# Binding a site of rings, charges and loop backbone

A surface that mixes aromatic rings, charged side chains and loop backbone poses an awkward problem: a binder has to cover the greasy parts without leaving the polar ones buried and unpaired. Our target, a bacterial mycothiol-dependent maleylpyruvate isomerase metal-binding domain-containing protein, presents just such a site.

Target sequence: MRHTRREVVDRTVREFEQLERLVLRLRPADWRRRVPRPETKDPWTVKDALAHIVYWKEHSARVFRGDKRPPEMRGLDVNAGNAVIYGRWRNRRPADIVRWHRRVQQQVLLTLRERPDDWFSGKERGASWPGDFDGHSAWHRVRDIEAAISGTQKNKPPSGRLSKDSPKRSVDDGRR

Starting minibinder, 63 residues: MVSKEEVKRALSEGLERAGMTFFFFDEETFDKSAEEIYKTAVKKGLTAEEAAEEVVAKQHAAL

Every structure and outcome here is a computed prediction, with nothing measured at the bench. Each trial mutates the current lead, the best binder so far, and only improvements are carried forward.

## Helix 4 and the contacts along the target's loop

In trial 1, the predicted effect of Glu28→Gln/Leu63→Thr is a reduction in binding. In the starting binder, Glu28 on helix 3 rests against target Gly75, and the backbone of the terminal Leu63 hydrogen-bonds to target Arg141. The variant cannot be placed reliably, and neither mutation can be blamed alone.

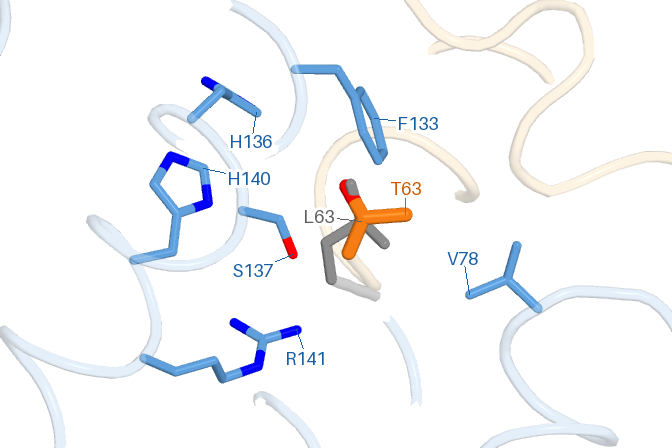
Leu63→Thr near target His136, His140 and Arg141, with the old side chain gray, the new one orange and target residues blue. The close-ups each come from a single predicted structure, whose polar contacts are dashed; the description keeps to bonds found in a majority of the models.

In trial 2, Val55→Tyr yields a binder predicted to be tighter, which becomes the current lead. On helix 4, valine has no consistent partner, while the longer tyrosine just grazes target Asp77. Binder Phe22 and Leu63 also gain contact with target Val63 and Trp56, respectively, so the benefit may be partly indirect.

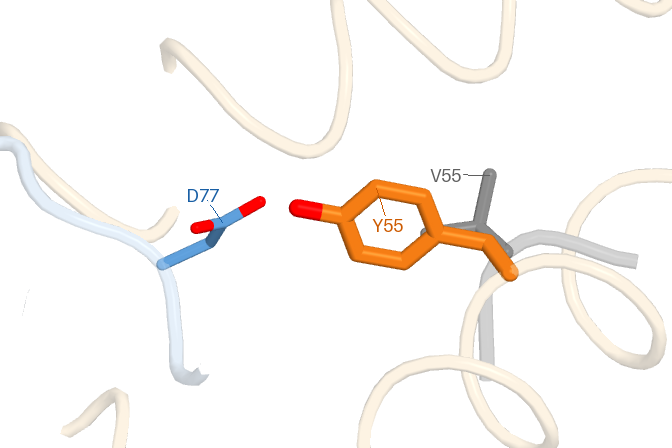
Val55→Tyr beside target Asp77.

Relative to the current lead, Asp26→Ser in trial 3 makes the modelled interaction far weaker. This loop aspartate lies against target Arg69 and forms a salt bridge with it. The serine variant has no dependable docking geometry, plausibly because a short, neutral side chain cannot balance the arginine's charge.

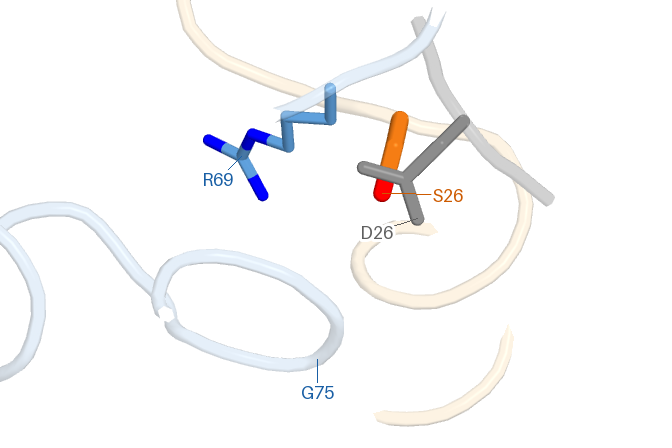
Asp26→Ser, overlaid on the earlier design's pose, with target Arg69 and Gly75.

For Thr29→Tyr in trial 4, the model expects binding to fall sharply. From helix 3, threonine hydrogen-bonds to target Arg69 and the Gly75 backbone. Tyrosine instead leans on target Leu76 and Asp77, its hydroxyl probably too far out to replace those bonds.

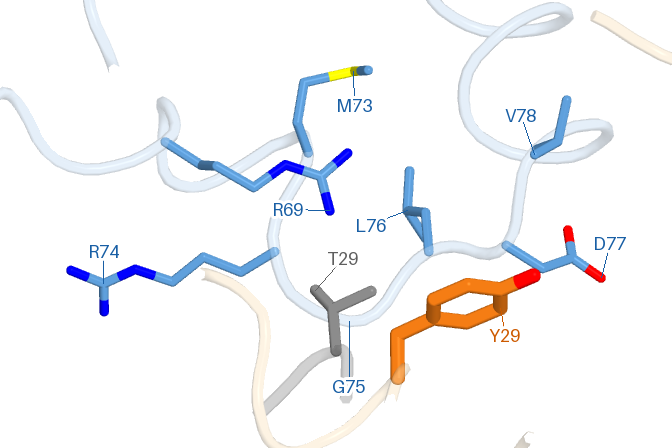
Thr29→Tyr with target Arg69, Gly75, Leu76 and Asp77.

In trial 5, the computed effect of Gln59→Lys is a large reduction in binding. Glutamine on helix 4 hydrogen-bonds to target Asp77 and the Val78 backbone, while the variant's placement is uncertain. Lysine might seem a natural partner for aspartate, but its charge apparently cannot stand in for an amide that both donates and accepts hydrogen bonds.

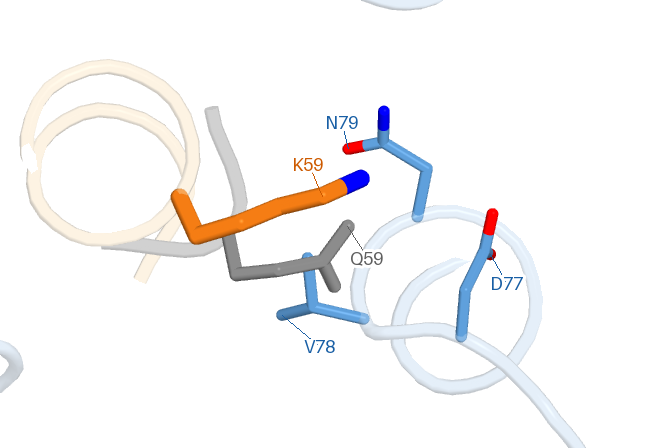
Gln59→Lys with target Asp77, Val78 and Asn79.

## Helix 2 and the loop before it

In trial 6, Phe25→Glu yields a tighter binder in the model and is carried forward. Glutamate keeps phenylalanine's contact with target Val63, adding a hydrogen bond to target His59 and a salt bridge to Arg69, although binder Asp26 loses its own bridge. This spot on helix 2 seems to reward a polar tip.

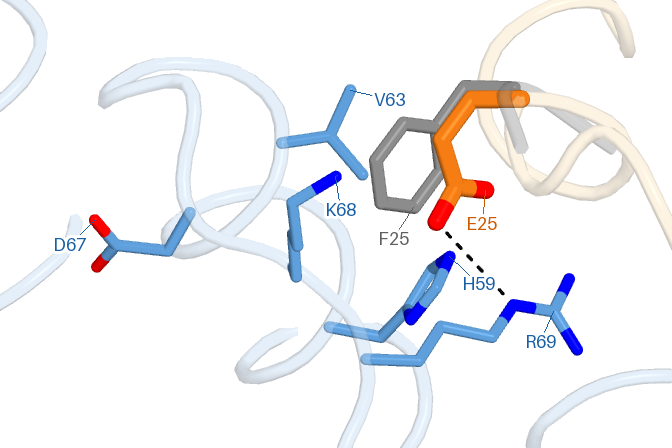
Phe25→Glu with target His59, Val63 and Arg69.

Trial 7, Thr21→Arg/Tyr55→His, makes the predicted interaction weaker. Binder position 21 has no consistent target contact with either side chain. In the current lead, Tyr55 hydrogen-bonds to target Asp77, which the shorter histidine only brushes. That loss is a plausible cause, though the mutations are not tested separately.

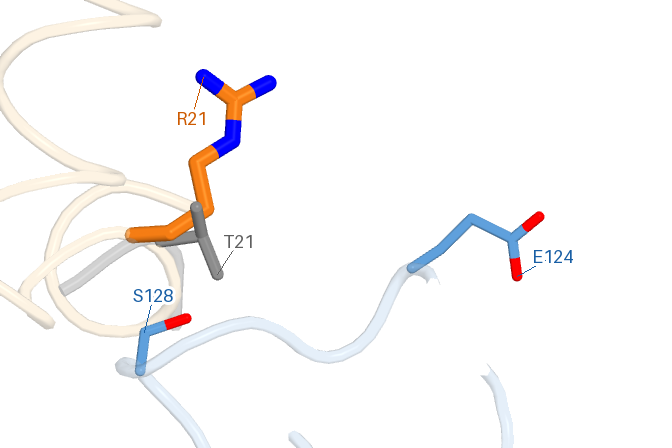
Thr21→Arg near target Glu124 and Ser128.

For Gly19→Arg in trial 8, binding is expected to fall steeply. The loop glycine only skims target Ser128 and Asp132. Arginine forms a salt bridge with Asp132 but approaches the like-charged target Arg11, and binder Phe23, Phe24 and Glu25 all lose contacts. The new ion pair apparently cannot pay for that disruption.

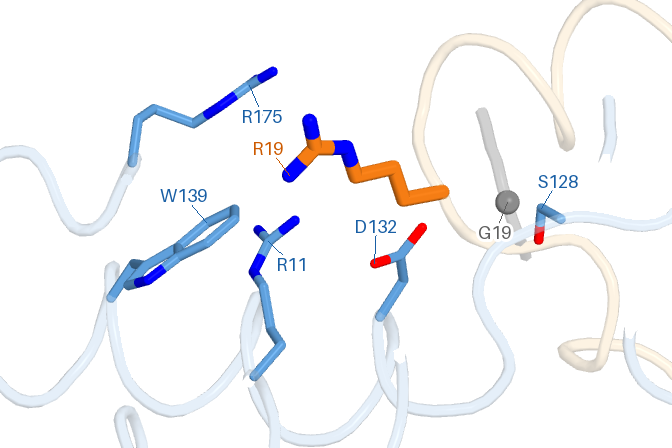
Gly19→Arg with target Arg11, Ser128 and Asp132.

In trial 9, the predicted effect of Phe24→Tyr/Glu25→Arg is a large loss of binding. Binder Tyr24 keeps target Asp77 but loses Val78. Binder Arg25 gives up the bonds to target His59 and Arg69 and sits near target Arg125. Reversing the charge looks costly, though the tyrosine may contribute.

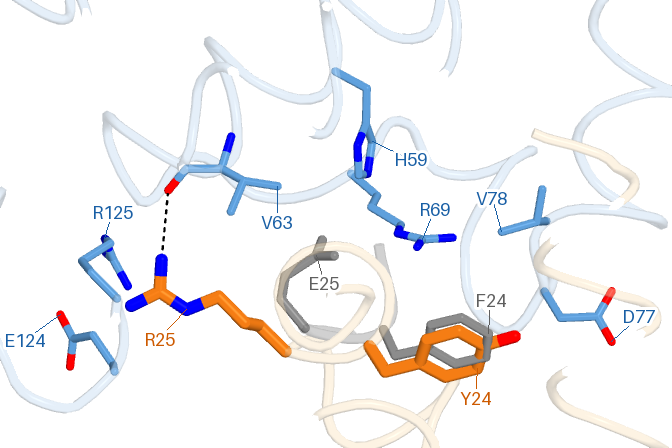
Phe24→Tyr/Glu25→Arg with target His59, Arg69, Asp77, Val78 and Arg125.

In trial 10, Glu25→Tyr yields a binder predicted to be looser. Like the original phenylalanine, tyrosine touches target Val63 without bonding to His59 or Arg69. Binder Asp26 regains its salt bridge, but this appears not to replace glutamate's polar contacts.

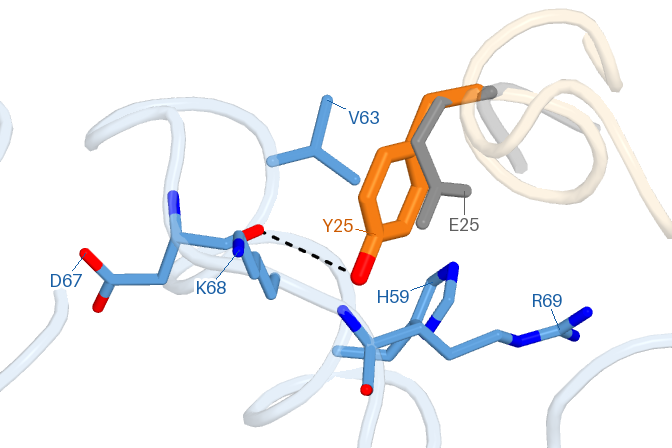
Glu25→Tyr with target His59, Val63 and Arg69.

Trial 11, Phe22→Ile/Phe23→Tyr, makes the modelled interaction far stronger, giving a new current lead. Ile22 keeps its backbone bond to target His59 and extends its packing from target Val63 to Ser60 and Phe64 as well. Tyr23 stays against target Trp56 and trades Phe133 for His59 and Val78. Helix 2 seems to fit more snugly, with the credit belonging to the pair.

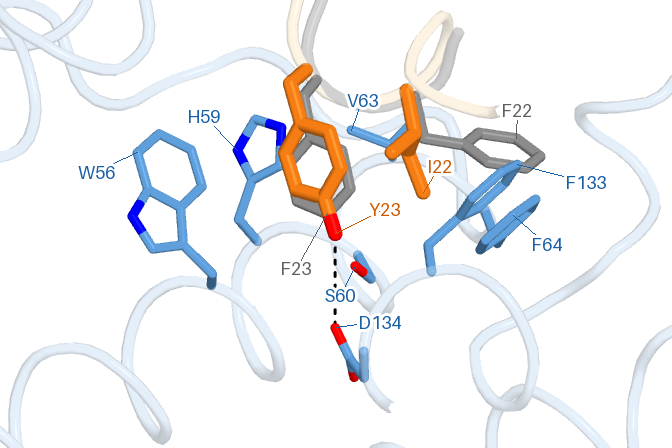
Phe22→Ile/Phe23→Tyr with target Trp56, His59, Ser60, Val63 and Phe64.

For Tyr23→Trp in trial 12, the model expects binding to drop sharply. Tryptophan still meets target Trp56 and picks up Asp132, but leaves His59 and Val78. The fused rings may be too bulky to sit where a single ring does.

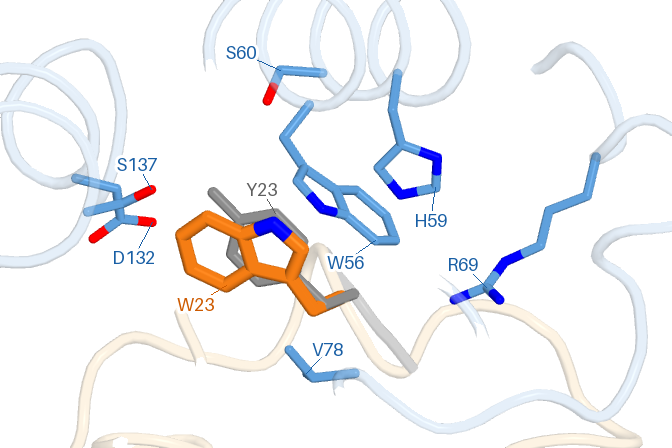
Tyr23→Trp with target Trp56, His59, Val78 and Asp132.

## The binder's C-terminus and the patch around target Val78

In trial 13, the computed effect of Ala18→Val/Ala62→Gln is a large reduction in binding. Position 18, on helix 1, has no lasting target contact either way. At the end of helix 4, Gln62 reaches target Glu39, and its backbone swaps target Arg141 for Arg37. Binder Tyr23 and Phe24 lose some packing, suggesting that added bulk at either position unsettles the fit.

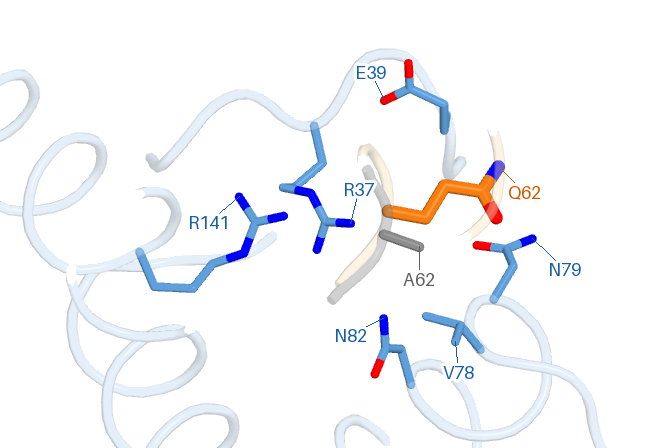
Ala62→Gln with target Arg37, Glu39, Asn79 and Arg141.

In trial 14, Leu63→Phe yields a looser binder in the model. The terminal leucine now rests on target Val78, with a backbone hydrogen bond to His52. Phenylalanine gives up both for target His136, perhaps because its rigid ring cannot use the same space.

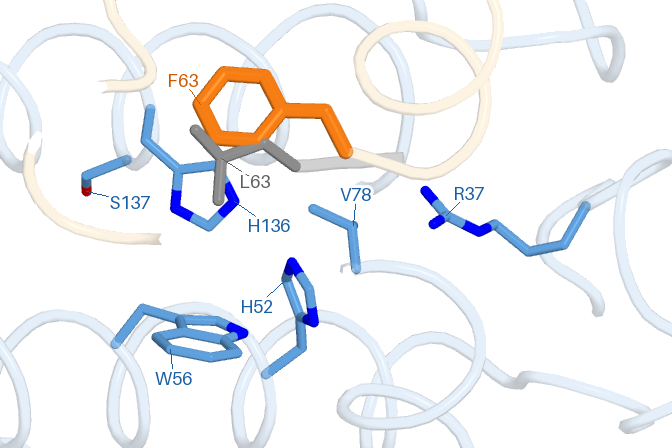
Leu63→Phe with target His52, Val78 and His136.

Relative to the current lead, Ala18→Glu/Ala62→Arg in trial 15 makes the predicted interaction weaker. Binder position 18 again finds no consistent partner, while Arg62 meets target Glu39 and makes the same backbone swap as glutamine. This hints that position 62 prefers a small residue, though both trials also alter position 18.

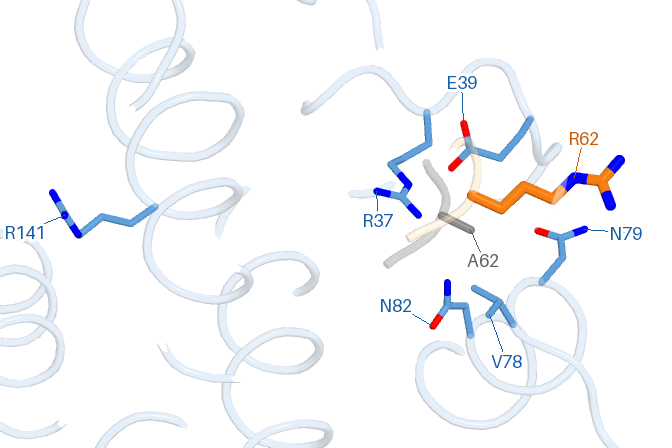
Ala62→Arg with target Arg37, Glu39, Asn82 and Arg141.

For Phe24→Gln/Leu63→Ile in trial 16, binding is expected to fall a long way. Isoleucine preserves leucine's contacts, whereas glutamine only skims target Arg69 and Asp77, the residue on which the phenyl ring rests. Losing that ring is the likelier cause, but it is not isolated.

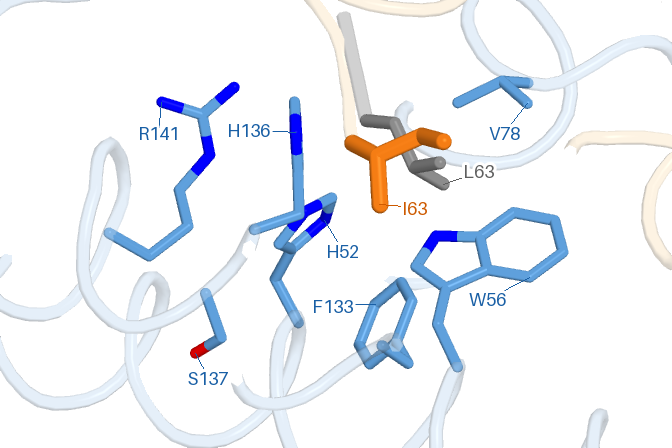
Leu63→Ile with target His52, Trp56 and Val78.

In trial 17, the predicted effect of Gln59→Tyr is a large loss of binding. Glutamine's hydrogen bonds to target Asp77 and the backbone of Val78 and Asn79 give way to simple packing against Val78. As with lysine, the missing amide seems to matter.

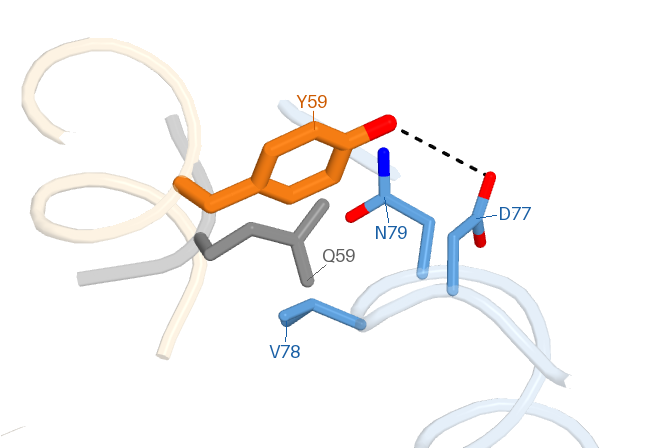
Gln59→Tyr with target Asp77, Val78 and Asn79.

In trial 18, Met20→Phe/Phe24→Lys yields a binder predicted to be far looser. On helix 2, Phe20 presses on target Val78, which methionine hardly reaches, but Lys24 loses target Asp77. The binder shifts, and its Ile22 loses target His59, Ser60 and Val63. Either mutation could drive the move.

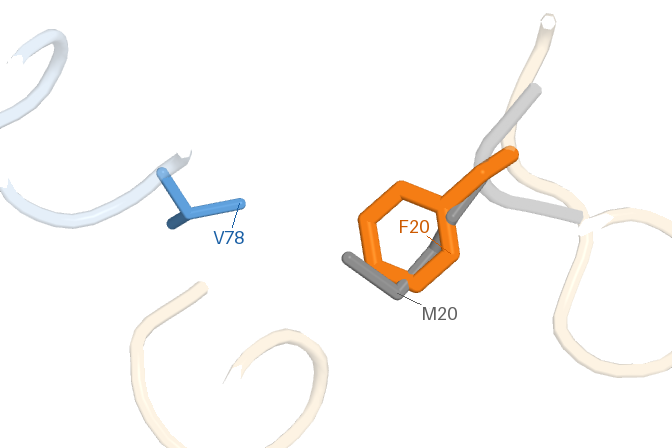
Met20→Phe beside target Val78, with the old binder overlaid on the new pose.

## The whole interface

The best design overall comes from trial 11. It carries Phe22→Ile/Phe23→Tyr/Phe25→Glu/Val55→Tyr and is predicted to bind far better than the start, with a confidently modelled interface.

Final sequence: MVSKEEVKRALSEGLERAGMTIYFEDEETFDKSAEEIYKTAVKKGLTAEEAAEEYVAKQHAAL

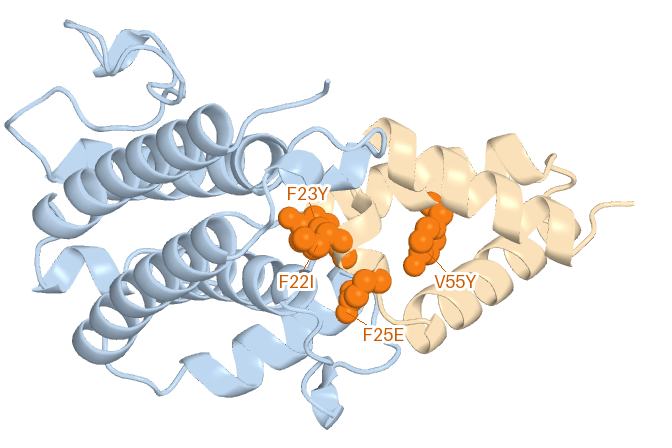
The final complex, with the target pale blue, the binder pale orange and side chains that differ from the start as orange spheres.

On binder helix 2, the predictions favor Ile22 paired with Tyr23, covering the target's helical surface from Trp56 to Phe64. Next come Phe24, whose support rests only on paired mutations, and an acidic Glu25 facing target His59 and Arg69.

Along the target's loop, they favor well-placed polar groups on the binder: Asp26, the compact hydroxyl of Thr29, the long reach of Tyr55 and the amide of Gln59. At the binder's C-terminus, they favor an aliphatic Leu63 and probably a small Ala62.

They argue against positive charge at binder positions 19 and 59, and probably 25, against tryptophan at 23, and against rings at 25, 29, 59 and 63. In these models, a larger side chain that finds a new contact tends to lose out when it displaces established hydrogen bonds.